The starting design is a 67-residue minibinder of three helices, set against a DUF1488 domain-containing protein from Achromobacter.

Target: MNAWPRRDIDGFQVECQVVRLGDGVLAIEVAVCRTEGREDAPRRWSLPRFVTFADATIALRHAELVLSGIVSVDESTGEPRYGIL

Starting design: DAEFERRLLRFLALFREVAGPDNPELALDMFISILKAAARSASPSRRRTYERVIRRLIRELRRVRAQ

Modelled complex:
Amino acid sequence: MNAWPRRDIDGFQVECQVVRLGDGVLAIEVAVCRTEGREDAPRRWSLPRFVTFADATIALRHAELVLSGIVSVDESTGEPRYGIL
Amino acid sequence: DAEFERRLLRFLALFREVAGPDNPELALDMFISILKAAARSASPSRRRTYERVIRRLIRELRRVRAQ
């Protein structure tokens, strides 16, 4: 199982991953890399506020919502920018 | 912009649904944070709407925490 929510935005692949912090604690990270280009490791970004989860299903549903709230990517840094369409 | 505010509130409803009825604080905390981030790059008119909604949600979050 490795299907995290993902969209192509502004020439970047943006993926909202559920990551394990230990002791049953889950968090969401945003992984950003260029869709086509050199193979670089993804840049990783935390959410605007640190939030944790105990349930993987709930965390995944939140990751989907977070992804839908990302509207662009800063071309120079890879930082996701949020908006509501 | 009344339609934009309706879209914000609809998105909030999704966060509430995902958080569940027992965790209203999580939904508000997550959504307020996203709105603050979104407001930083919004047009002046949309920023005004974001800020109005954020203030309302912060008041609601305070009420939830006081109980």

Binder helix 1 lies along the target helix bearing H62 and L65, and reaches the tail at I84. Helix 2 spans the target's R49 loop and Y82, while helix 3 makes little contact. All structures and binding outcomes here are computer predictions, not measurements.

Each round alters the working design, the best so far. Swapped residues are the binder's; the partners they touch are the target's.

Q: Round 1 is I34→F/R40→K, in helix 2. I34 touches Y82, and R40 has no steady partner. Does this make the binder less effective?

A: No, more effective, by prediction, and both swaps stay. F34 reaches G69, Y82 and I84, while K40 meets P48. The ring may fill more space, though neither swap is tested alone.

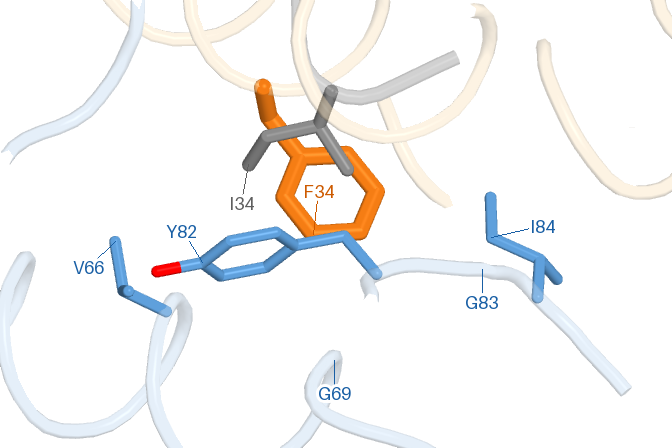
I34→F by target G69, Y82 and I84, with the old side chain gray, the new orange and the target blue. The close-ups each come from a single predicted structure, whose polar contacts are dashed; the text follows the consensus of the predictions, so the two can differ.

Q: Y50, in helix 3, grazes G83 and I84. How would you rate Y50→R?

A: Very harmful to predicted binding. R50 finds no steady partner. An aromatic ring probably suits this nonpolar edge better than a charge.

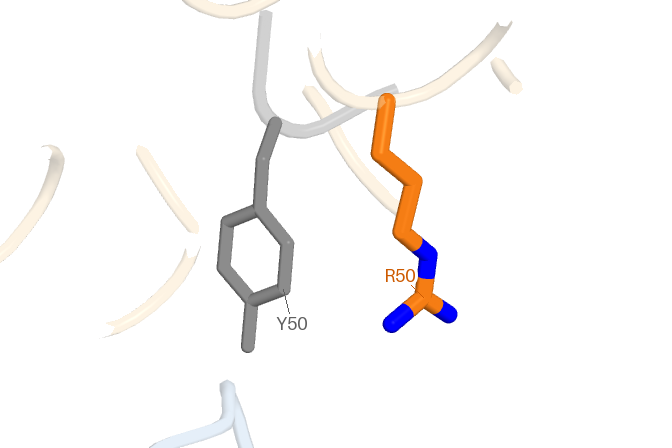
Y50→R, with the old binder laid onto the new pose.

Q: V18, in helix 1, touches R61, H62 and L65; M30, in helix 2, touches F53 and H62. Your call on V18→D/M30→T: keep, cut, or indifferent?

A: Cut; predicted binding worsens sharply. The binder cannot be placed reliably, perhaps because two greasy contact residues turn polar together.

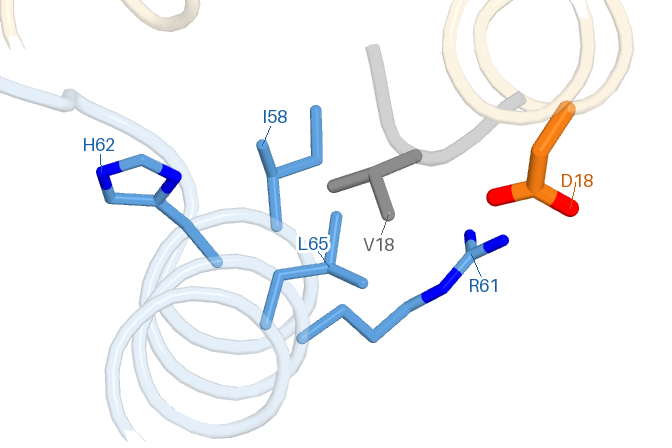
V18→D laid onto the earlier pose, by target R61, H62 and L65.

Q: In helix 2, L26 rests on F53, and M30 on F53 and H62. Does L26→E/M30→F make the binder less effective?

A: Yes, less effective in the model. E26 only brushes T52, while F30 meets L47, V51, H62 and V66. Neither holds F53, which may explain the loss.

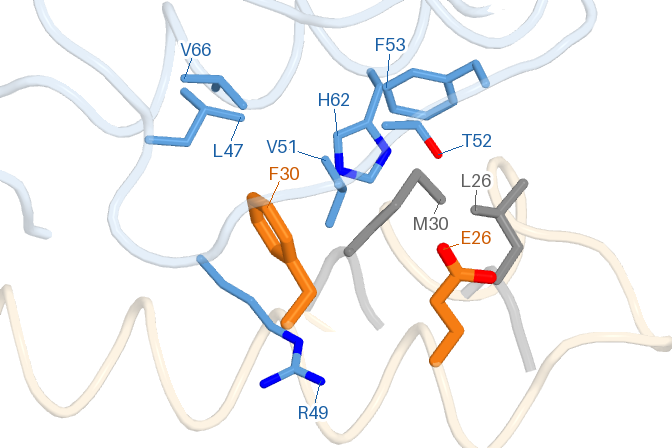
L26→E/M30→F by target V51, T52, F53 and H62.

Q: L26 touches F53, and nearby D29 forms a salt bridge with R49. How does L26→D/D29→L rate?

A: Very harmful, the prediction says. D26 has no steady partner, and L29 touches R49 without pairing with its charge. Either loss could be responsible.

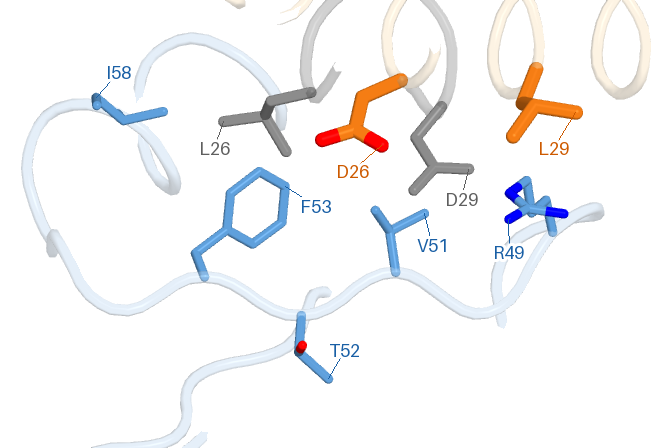
L26→D/D29→L by target R49 and F53.

Q: V18 sits against R61, H62 and L65, while Y50 skims G83 and I84. Keep, cut, or indifferent on V18→A/Y50→F?

A: Keep; computed binding improves. A18 touches R61 and hydrogen-bonds to it through the binder's backbone, and F50 settles on I84. Alanine may let helix 1 sit closer, but the credit belongs to the pair.

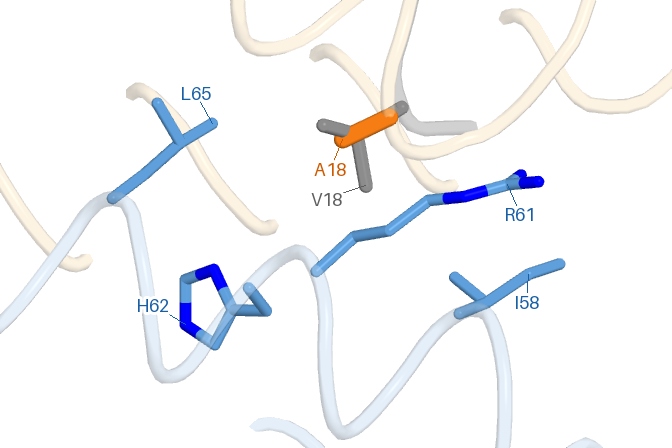
V18→A by target R61, H62 and L65.

Q: L26 now touches F53 and I58; L61, in helix 3, grazes R49. Does L26→V/L61→D weaken the binder?

A: Yes, predicted binding is weaker. V26 keeps F53 but loses I58, and D61 has no steady partner. Shorter reach or the new charge may be responsible.

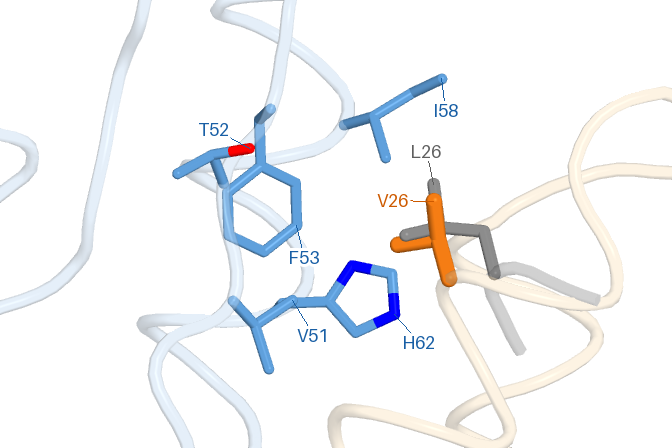
L26→V by target F53 and I58.

Q: M30 lies against F53 and H62. How would you rate M30→V?

A: Harmful, by prediction. V30 keeps both partners, but binder A18 loses its hydrogen bond and L26 loses I58. A short, branched side chain may shift how the helices sit.

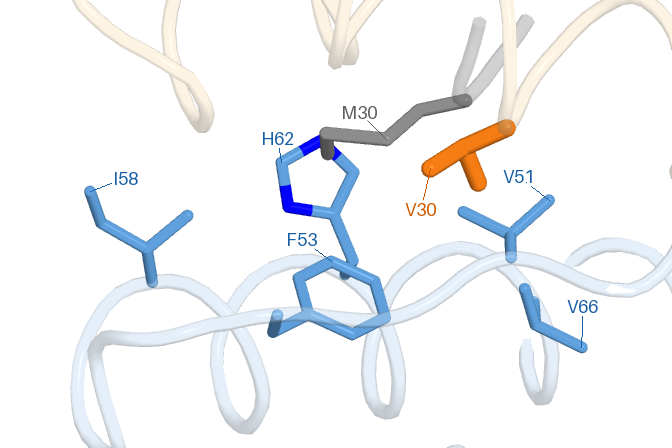
M30→V by target F53 and H62.

Q: F15, in helix 1, covers H62 and L65, while L61 hardly reaches R49. What is your call on F15→Q/L61→I?

A: Cut; modelled binding is far worse, and no dependable pose emerges. Losing the interface ring seems the likelier cause, though the swaps are not separated.

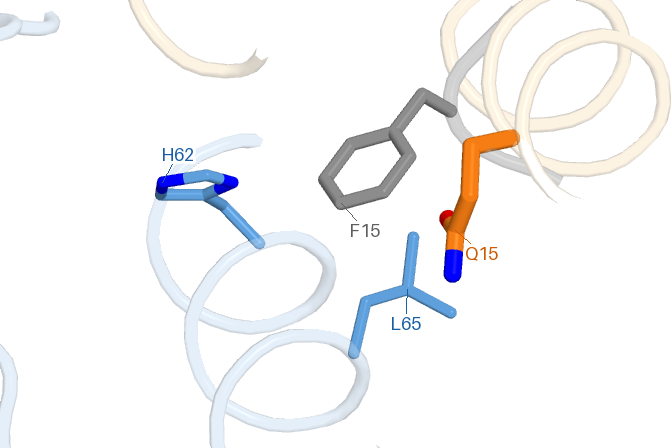
F15→Q laid onto the earlier pose, by target H62 and L65.

Q: A19, in helix 1, just brushes I58. Does A19→S make the binder less effective?

A: No, more effective in the model, so it joins the working design. S19 hydrogen-bonds to H62. The hydroxyl probably supplies a polar partner while adding little bulk.

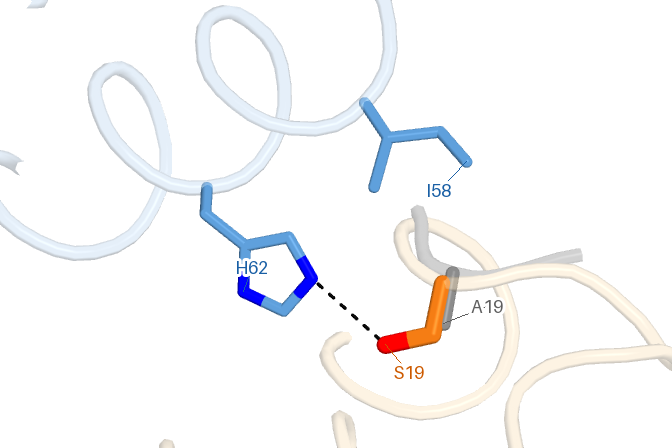
A19→S by target I58 and H62.

Q: K36, in helix 2, touches P48 and R49, placing two positive charges together; binder F50 now only grazes I84. How does K36→E/F50→Y rate?

A: Beneficial, by prediction, and both carry forward. E36 keeps both partners and forms a salt bridge with R49, while binder D29 loses its own. Y50 skims G83 and I84. Turning repulsion into attraction is a plausible reason, though not an isolated one.

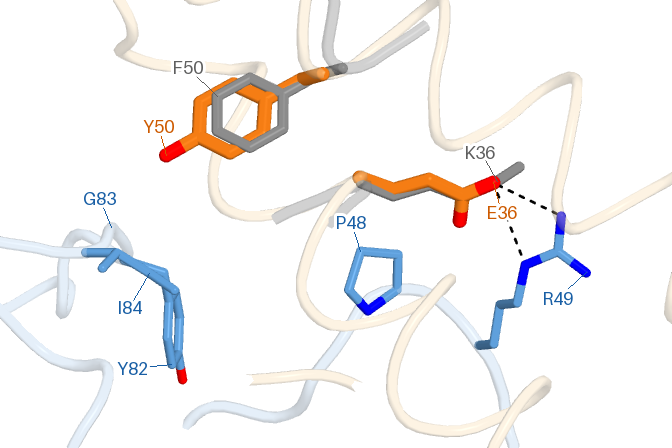
K36→E/F50→Y by target P48, R49, G83 and I84.

Q: A18 touches R61; E36 touches P48 and pairs with R49. Keep, cut, or indifferent on A18→G/E36→D?

A: Cut; expected binding falls steeply. G18 merely grazes L65, and D36 has no steady partner. Aspartate may be too short, and glycine may loosen the helix.

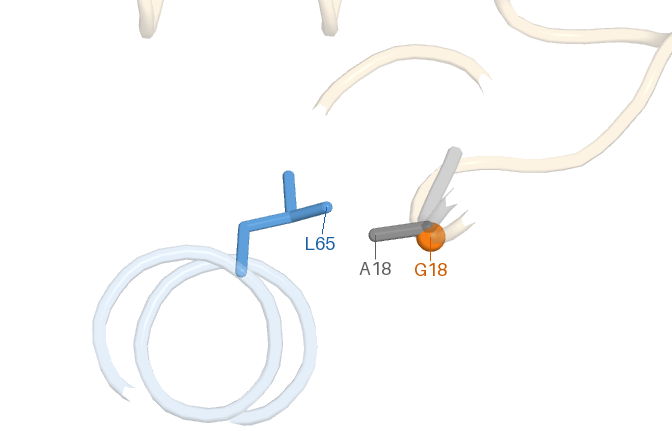
A18→G by target L65, with the old binder laid onto the new pose.

Q: F11, in helix 1, touches L65 and I84; S33, in helix 2, hydrogen-bonds to R49's backbone. Does F11→P/S33→D make the binder less effective?

A: No; about equally effective by prediction, and the working design stands. P11 touches L85 instead, while D33 keeps the hydrogen bond and adds L47 and V51. Gains and losses may cancel.

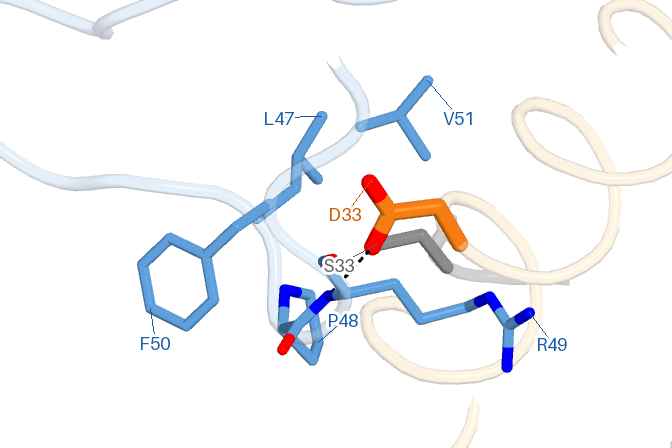
S33→D by target L47, R49 and V51.

Q: I32, in helix 2, leans on R49. How would you rate I32→E?

A: Very harmful to computed binding. Yet E32 still touches R49 and adds a salt bridge, so the contacts do not explain the result.

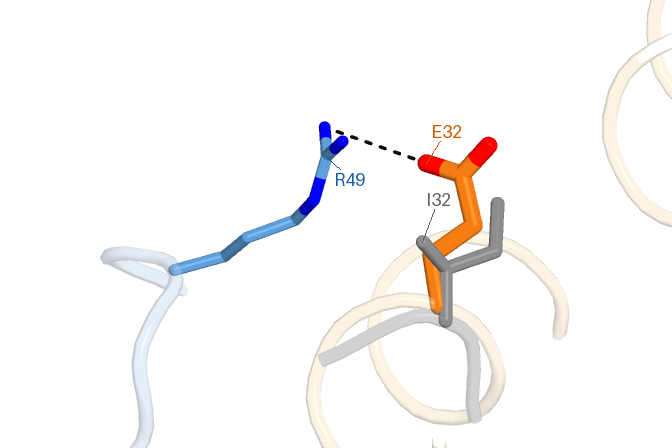
I32→E by target R49.

Q: L26 rests on F53. What is your call on L26→W?

A: Cut; predicted binding worsens greatly. W26 touches F53 and I58 and hydrogen-bonds to T52's backbone. These contacts offer no explanation, though the large ring may fit awkwardly.

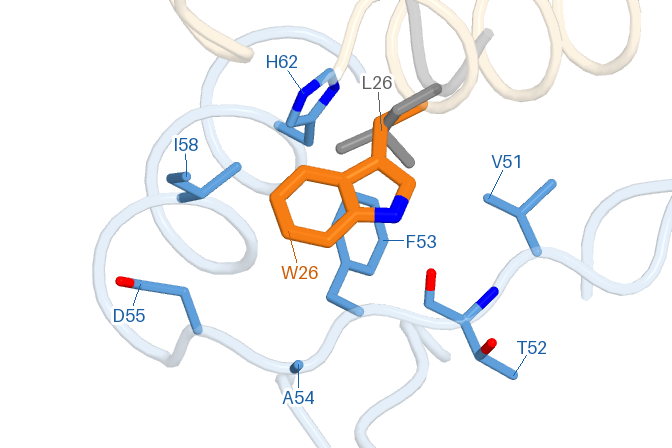
L26→W by target T52, F53 and I58.

Q: F15 touches L65, and A38, in helix 2, touches Y82. Does F15→I/A38→G make the binder less effective?

A: Yes, far less effective in the model. I15 only brushes H62 and L65, and G38 scarcely reaches Y82. Smaller side chains probably leave both patches loosely covered.

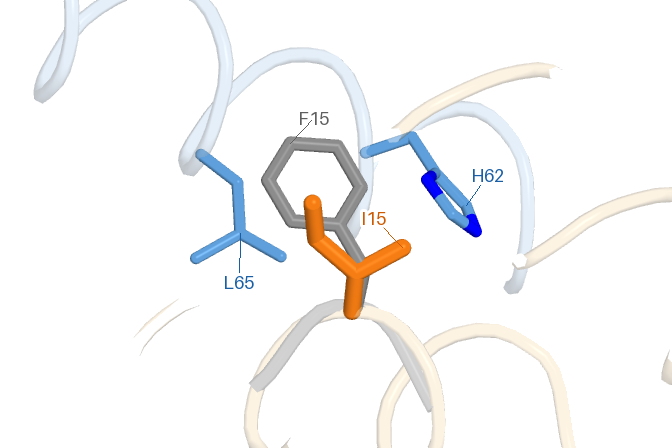
F15→I by target H62 and L65.

Q: F34 nestles among G69, Y82, G83 and I84. How does F34→W rate?

A: Neutral, by prediction, so F34 stays. W34 keeps those partners and hydrogen-bonds to G69's backbone, but binder F11 loses I84, perhaps offsetting the gain.

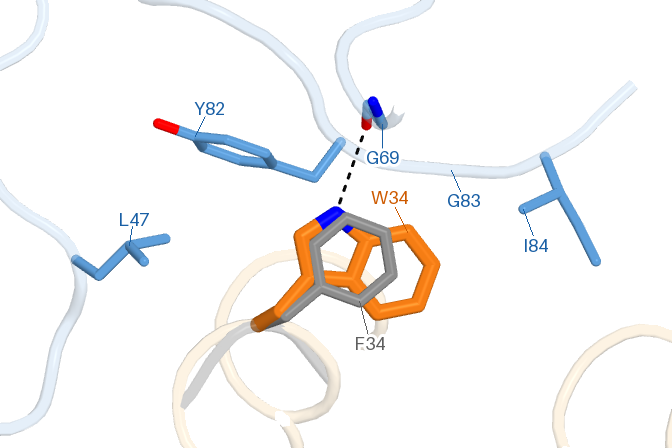
F34→W by target G69, Y82, G83 and I84.

The best design of the series is the one from round 11, predicted to bind far better than the start and placed with confidence. It carries V18→A/A19→S/I34→F/K36→E/R40→K, with position 50 back at tyrosine.

Final design: DAEFERRLLRFLALFREASGPDNPELALDMFISFLEAAAKSASPSRRRTYERVIRRLIRELRRVRAQ

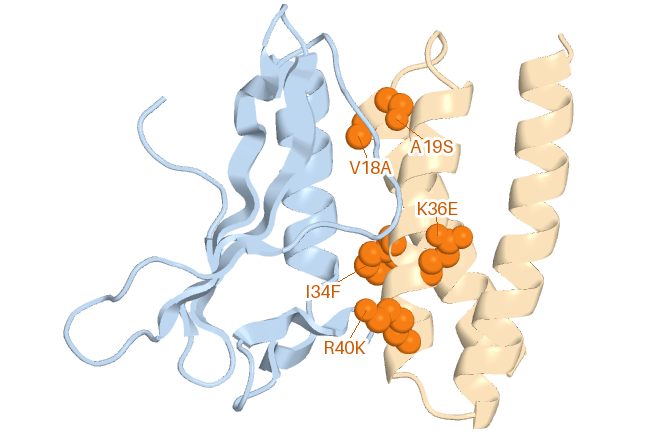
The final complex, target pale blue and binder pale orange, with side chains that differ from the start as orange spheres.

What does this target want from a binder? The predictions favor a nonpolar core of contacts: an aromatic ring at binder position 34 against target G69, Y82 and I84, phenylalanine at 15 against L65, and leucine at 26 with methionine at 30 around F53. They favor small residues where the chains come close: alanine at 18 and 38, and serine at 19 to hydrogen-bond with H62. At the R49 loop, they favor glutamate at 36, isoleucine at 32 and a hydrogen-bonding side chain at 33. Position 50 accepts tyrosine or phenylalanine. The preferences at 15, 18, 33, 36 and 38 rest on paired swaps and are less certain.

The predictions disfavor arginine at 50, valine at 30 and, on paired evidence, glycine in the contact helices or polar replacements at 15, 18, 26 and 30. An added bond is also no guarantee: glutamate at 32 and tryptophan at 26 each gain one, and each is predicted to bind far worse.